Researcher: The target is a thioredoxin-like protein from Neocallimastigaceae.

Target sequence: MADNTDNQEVLVTLYYSSVSGSYNIKQDQKELENIFYQFKIPYKSVDISLDENSNVKKTLHRENGRLVIPQVFVRDEYKASAEDIRVAIEEANLYGFLGVPEYTIIKSMSSAPGTNLSDLAQ

Starting minibinder: SQEERERLALIESPLEAQRLYQQIEALERREGLGGADEAELQALRAQLERNKAPFRQQYRRYKERYL

Modeller: All the structures and binding effects we discuss are computed predictions, not measurements.

Researcher: The first step is Arg7→His/Phe55→Ile. In the binder's first helix, Arg7 hydrogen-bonds to target Tyr37 and touches Gln38; in its second, Phe55 rests against target Phe39, Ile89 and Ala92. Would this variant outcompete its parent, the starting design?

Modeller: No, it is predicted to lose. His7 still reaches target Tyr37 and Gln38, but Ile55 keeps only Ala92. Lost hydrophobic packing is a likely cause, though either mutation could contribute.

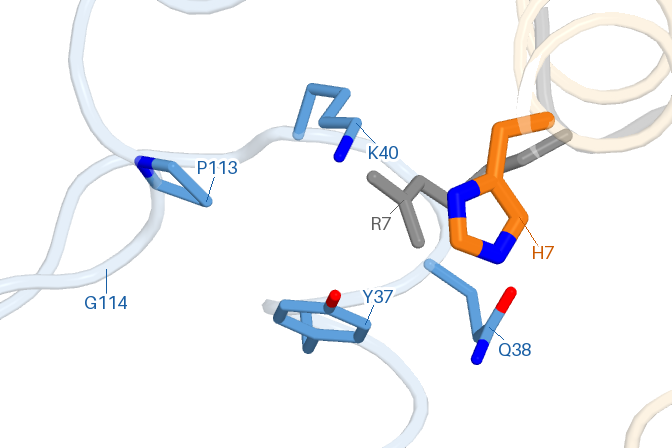
Arg7→His near target Tyr37, Gln38 and Lys40, with the old side chain gray, the new one orange and target residues blue. Dashes in these pictures mark polar contacts in a single prediction; some don't hold up in repeat predictions, and the text doesn't count them.

Researcher: Binder Ile11 nestles among target Phe39, Lys40, Tyr95 and Met109, while the terminal Leu67 touches target Asn34. True or false: Ile11→Lys/Leu67→Ile strengthens binding.

Modeller: False; predicted binding is far weaker, and no reliable bound arrangement emerges. I suspect the cost of putting a charge in Ile11's largely greasy surroundings, but that mutation isn't tested alone.

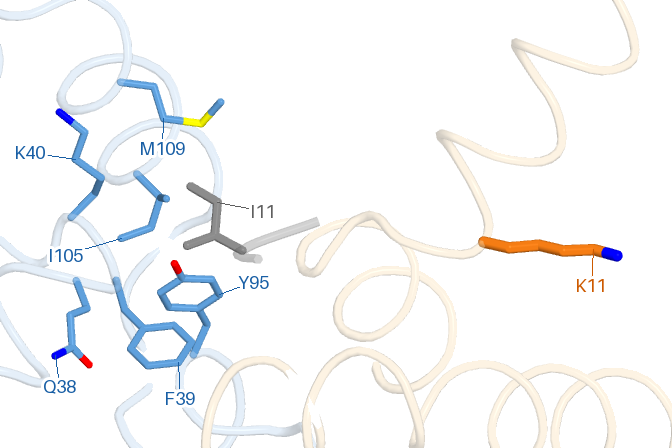
Ile11→Lys, laid onto the parent's pose, among target Phe39, Lys40, Tyr95 and Met109.

Researcher: Binder Ser13 only grazes target Ala92, which is also one of Phe55's partners. Does Ser13→Ala/Phe55→Leu reduce the binder's hold?

Modeller: Yes, the modelled hold is reduced. Ala13 makes no lasting contact, and Leu55 loses target Phe39 and Ile89. This echoes isoleucine, suggesting that smaller aliphatic side chains cannot span the patch the ring covers.

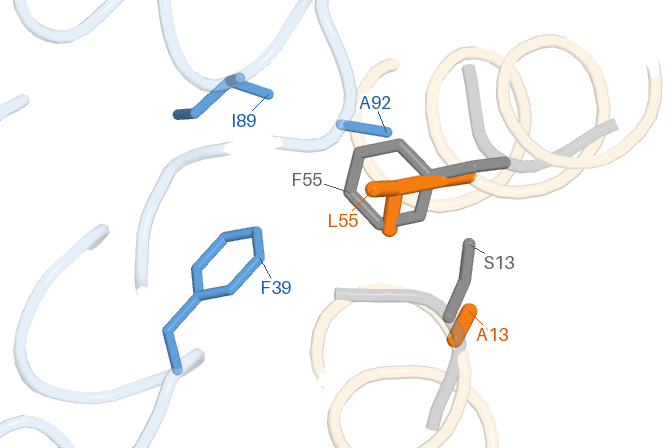
Ser13→Ala/Phe55→Leu beside target Phe39, Ile89 and Ala92.

Researcher: Binder Leu8 lies against target Met109, and Leu67 against target Asn34. Is Leu8→Arg/Leu67→Gln a gain-of-affinity change?

Modeller: Yes, predicted affinity improves, and this becomes the parent. Arg8 still meets target Met109, Gln67 brushes target Asn34 and Gln38, and Ile11 loses target Lys40. These contacts don't explain the gain or show which mutation supplies it.

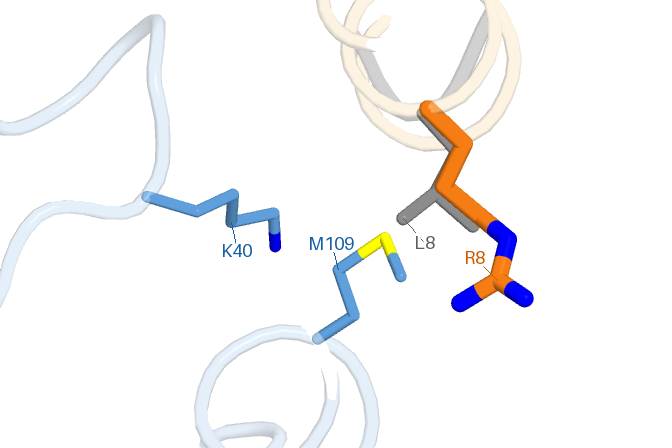
Leu8→Arg near target Lys40 and Met109.

Researcher: Next is Phe55→Leu/Arg56→Asn. Beside Phe55's hydrophobic patch, binder Arg56 forms a salt bridge with target Glu90 and hydrogen-bonds to its backbone. Would this variant outcompete the new parent?

Modeller: No, it is expected to lose badly, with no dependable pose. Asparagine is short and neutral, so lost contact with target Glu90 may compound the loss of the ring.

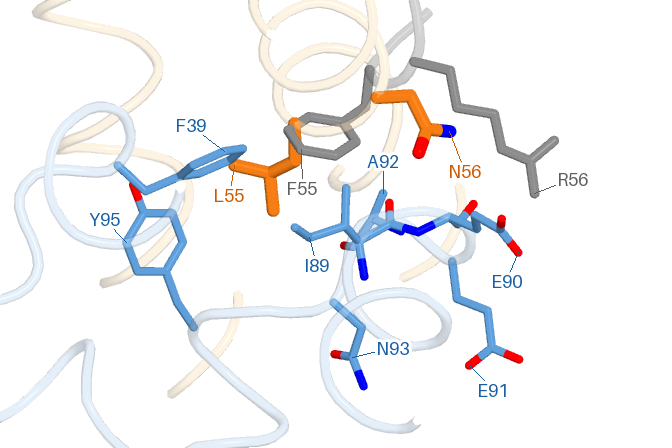
Phe55→Leu/Arg56→Asn by target Phe39, Ile89, Glu90 and Ala92.

Researcher: Binder Arg7 contacts target Tyr37 and Gln38, but also sits near the like-charged target Lys40. True or false: Arg7→Glu strengthens binding.

Modeller: False; computed binding gets weaker. Glu7 merely skims target Gln38 and loses Tyr37, and a salt bridge from binder Glu4 to target Lys40 disappears. Arginine's reach and packing apparently outweigh any repulsion.

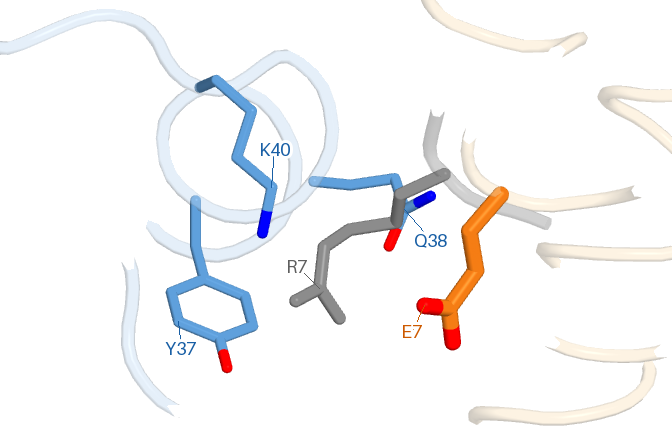
Arg7→Glu beside target Tyr37, Gln38 and Lys40.

Researcher: Phe55→Met/Arg56→Tyr replaces the binder's ring on target Phe39, Ile89 and Ala92, along with its arginine on target Glu90. Does that loosen the hold?

Modeller: Yes, the predicted hold is far looser, and the binder cannot be placed with any certainty. Flexible methionine may be a poor substitute for a flat ring, and tyrosine may fit awkwardly next door.

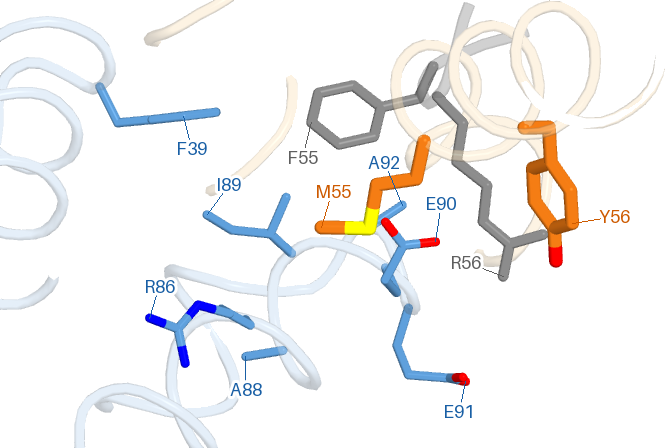
Phe55→Met/Arg56→Tyr, laid onto the parent's pose, near target Phe39, Ile89, Glu90 and Ala92.

Researcher: Binder Tyr21, in the first helix, leans on target Asn93, while Arg56 pairs with target Glu90. Does Tyr21→Ile/Arg56→Gln bring a gain in affinity?

Modeller: No, modelled affinity falls steeply, leaving no trustworthy complex to inspect. Shortening both side chains probably removes support from both helices along the same stretch of target.

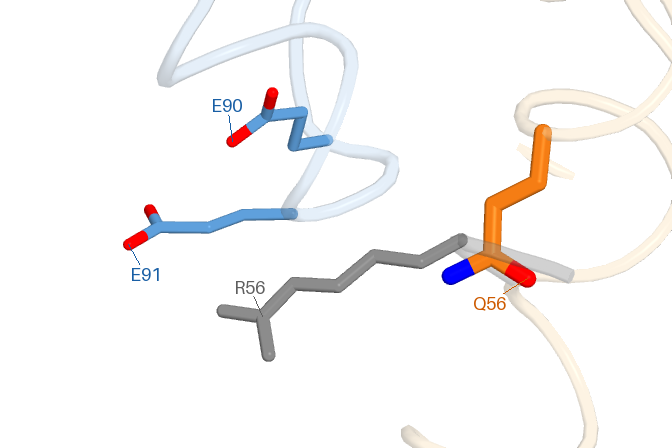
Arg56→Gln beside target Glu90 and Glu91.

Researcher: Binder Gln18 touches target Tyr95 and Gly96 and hydrogen-bonds to the backbone of Val100. Would Gln18→Glu outcompete the parent?

Modeller: No, it is predicted to lose heavily, and its placement is uncertain. Glutamate has nearly the same shape but cannot donate a side-chain hydrogen bond, and its charge may be unwelcome near target Glu102.

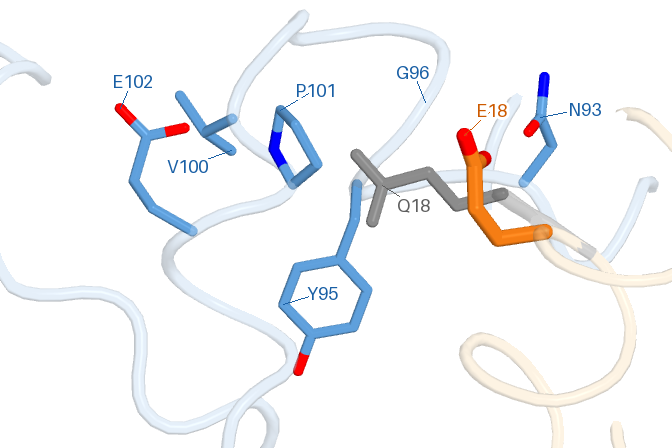
Gln18→Glu among target Tyr95, Gly96, Val100 and Glu102.

Researcher: One helical turn earlier, binder Leu15 sits against target Tyr95, Glu102 and Ile105. True or false: Leu15→Gln strengthens binding.

Modeller: False; computed binding is much weaker. Gln15 only grazes target Thr104, the binder shifts, and its Arg8 and Ile11 both leave target Met109. Leucine seems to be a hydrophobic anchor that keeps this helix seated.

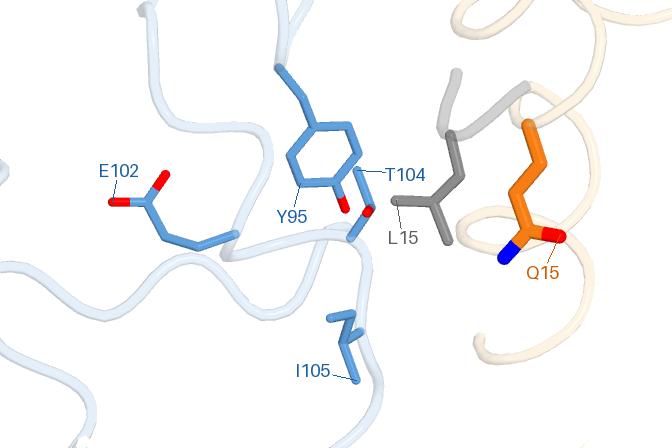
Leu15→Gln near target Tyr95, Glu102, Thr104 and Ile105.

Researcher: In the second helix, binder Lys52 lies along target Glu91 and forms a salt bridge with it. Does Lys52→Gln reduce the hold?

Modeller: Yes, the expected hold is greatly reduced, with no convincing pose. Since this mutation comes alone, it suggests that a positive charge facing target Glu91 is important.

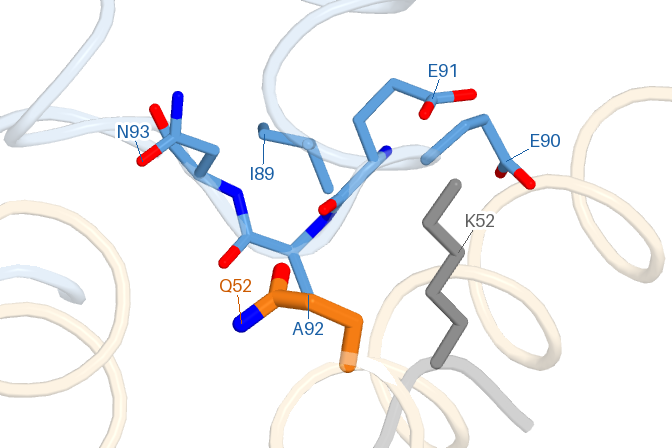
Lys52→Gln, laid onto the parent's pose, by target Glu90 and Glu91.

Researcher: Binder Tyr62, in the second helix, leans on target Gln38, as Arg7 does. Is Arg7→Glu/Tyr62→His a gain-of-affinity change?

Modeller: No, it lowers predicted affinity. His62 keeps target Gln38, but Glu7 has no stable partner. Since Arg7→Glu is unfavorable alone, the histidine need not be responsible.

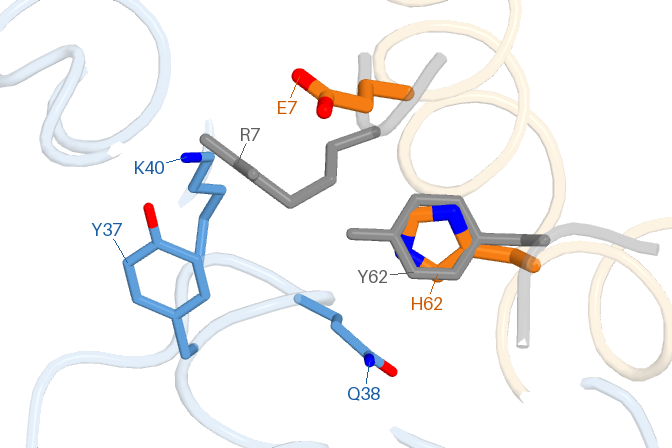
Arg7→Glu/Tyr62→His near target Tyr37, Gln38 and Lys40.

Researcher: Binder Pro14, in the first helix, touches target Phe39 and Tyr95. Would Pro14→Met outcompete the parent?

Modeller: Yes, it is predicted to, and it becomes the parent. Met14 keeps both aromatic partners and adds target Ala92, Asn93 and Leu94. Binder Ala17 now meets target Ala92, and Tyr21 hydrogen-bonds to target Glu91's backbone, though a few contacts elsewhere are lost. The longer nonpolar chain probably fills space that proline leaves empty.

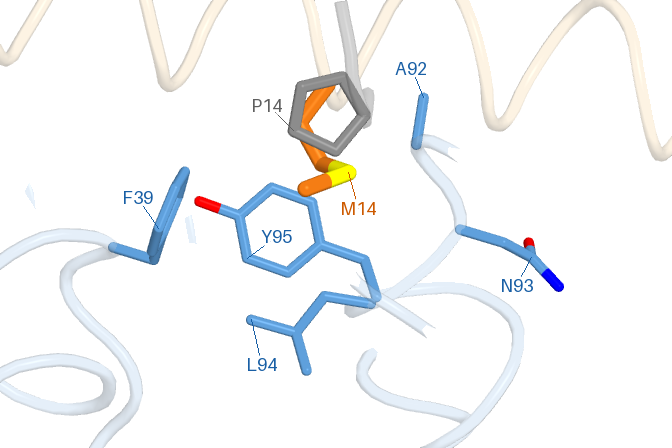
Pro14→Met among target Phe39, Ala92, Asn93, Leu94 and Tyr95.

Researcher: Met14→Gln/Gln18→Met changes that methionine and the glutamine bonded to target Val100's backbone. True or false: this strengthens binding.

Modeller: False; modelled binding is essentially unchanged, so the parent stays. Gln14 keeps target Phe39, Ala92 and Tyr95 but loses Asn93 and Leu94. Met18 trades the hydrogen bond for packing against target Tyr95, Gly96 and Glu102. Gains and losses may cancel, and that bond appears replaceable.

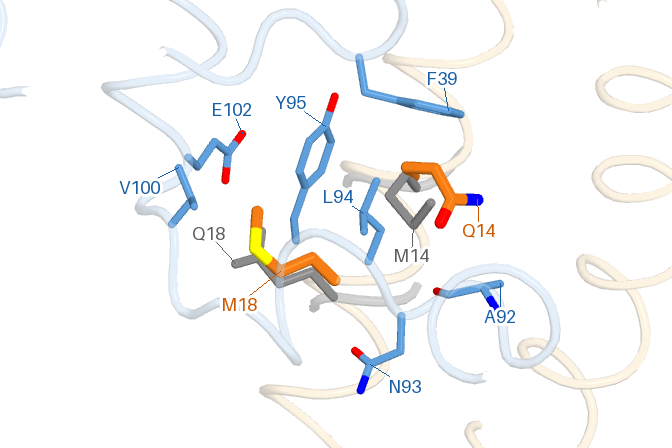
Met14→Gln/Gln18→Met near target Phe39, Ala92, Tyr95, Val100 and Glu102.

Researcher: Binder Lys52 pairs with target Glu91, and in this parent Arg56 bridges to both target Glu90 and Glu91. Does Lys52→Arg/Arg56→Leu weaken the hold?

Modeller: No, the computed hold is about the same, and the parent is kept. Arg52 rests on target Glu91 and hydrogen-bonds to Glu90's backbone, while Leu56 lies against target Glu90. Arg56 thus seems dispensable when arginine at 52 takes over its backbone bond.

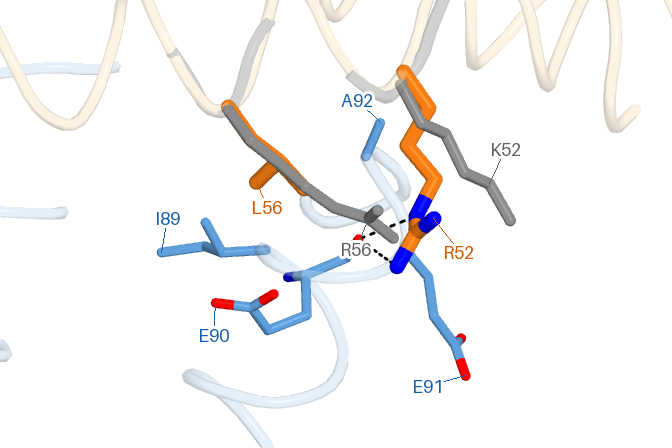
Lys52→Arg/Arg56→Leu beside target Glu90 and Glu91.

Researcher: At those same two positions facing the target's glutamates, does Lys52→Asp/Arg56→Gln raise affinity?

Modeller: No, predicted affinity drops sharply, and no credible bound structure results. Both positive charges are gone, and aspartate probably repels the acidic patch.

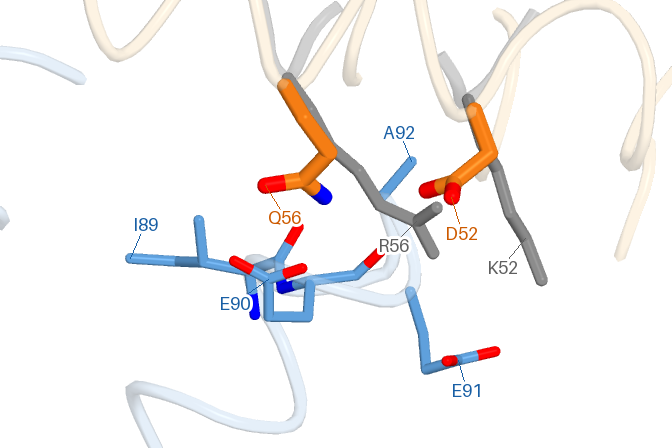
Lys52→Asp/Arg56→Gln, laid onto the parent's pose, by target Glu90 and Glu91.

Researcher: Leu15→Lys/Arg56→Ala alters the leucine on target Tyr95, Glu102 and Ile105, and the arginine on target Glu90 and Glu91. Would it outcompete the parent?

Modeller: No, it is expected to lose. Lys15 keeps target Tyr95 and Glu102 but not Ile105, Ala56 has no regular partner, and binder Arg19 loses its salt bridge to target Glu102. Lost contacts at either position could account for this.

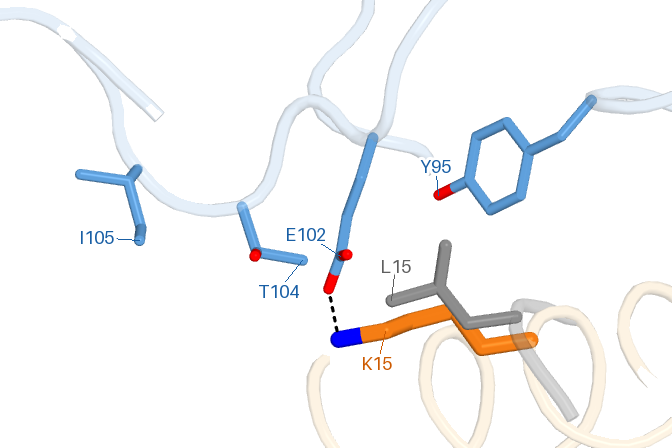
Leu15→Lys near target Tyr95, Glu102 and Ile105.

Researcher: Binder Tyr21 touches target Asn93 and bonds to Glu91's backbone, while Tyr62 meets target Gln38. True or false: Tyr21→Trp/Tyr62→Phe strengthens binding.

Modeller: False; predicted binding is about level, and the parent stands. Trp21 preserves those contacts and adds a hydrogen bond to target Ala92's backbone, while Phe62 keeps target Gln38. Both positions seem to tolerate another aromatic ring.

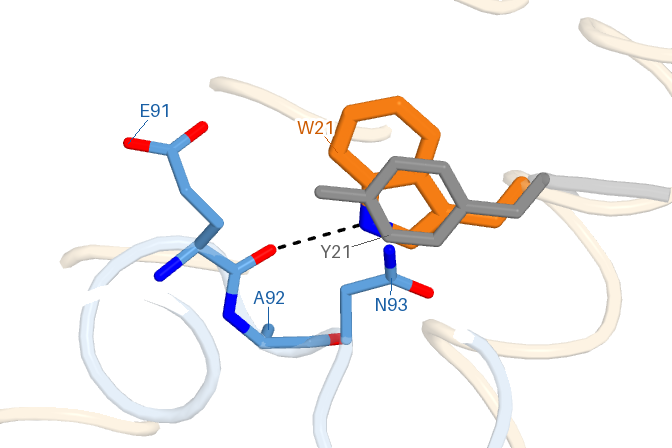
Tyr21→Trp beside target Glu91, Ala92 and Asn93.

Researcher: Binder Met14 lies between target Phe39 and the stretch from Ala92 to Tyr95, and Gln18 bonds to target Val100. Does Met14→Arg/Gln18→Met reduce the hold?

Modeller: Yes, the modelled hold is far weaker, with no settled pose. Met18 is tolerated alongside Gln14, so arginine is the likely cause, bringing a bulky charge into a mostly nonpolar pocket.

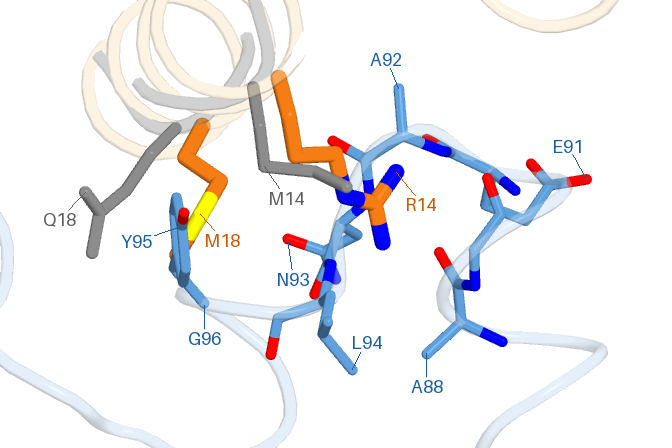
Met14→Arg/Gln18→Met, laid onto the parent's pose, near target Ala92, Asn93, Leu94 and Tyr95.

Researcher: Which design is best overall?

Modeller: The one carrying Leu8→Arg/Pro14→Met/Leu67→Gln. It is predicted to bind far better than the start, and its interface is modelled with confidence.

Final sequence: SQEERERRALIESMLEAQRLYQQIEALERREGLGGADEAELQALRAQLERNKAPFRQQYRRYKERYQ

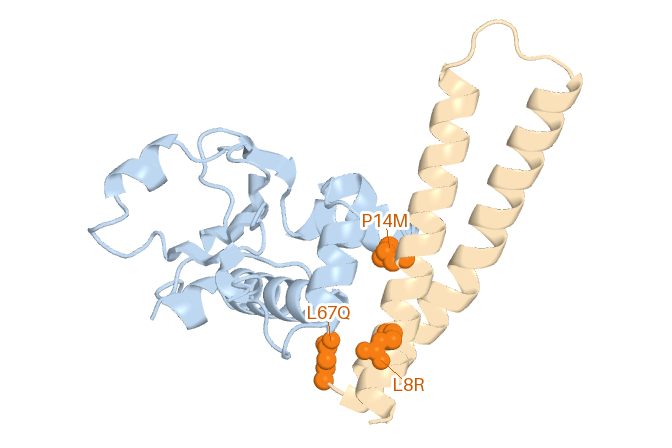
The final complex, with the target pale blue, the binder pale orange and the side chains that differ from the start as orange spheres.

Researcher: What does this target want from a binder?

Modeller: The predictions favor a hydrophobic core around target Phe39 and Tyr95, supplied by binder Ile11, Met14 and Leu15, with the rings of Phe55 and Tyr59 reaching target Ile89. Beside it, they favor lysine or arginine at binder position 52 facing target Glu91, and an arginine at 52 or 56 to bond with target Glu90's backbone.

Around the edge, they favor keeping binder Arg7 and aromatic rings at 21 and 62, with Arg8 and Gln67 supported only as a pair. Position 18 suits a neutral side chain: glutamine, or methionine at least alongside Gln14. They argue against positive charges in the binder's core, glutamine at 15, acidic residues at 7, 18 or 52, and trading the ring at 55 for an aliphatic chain.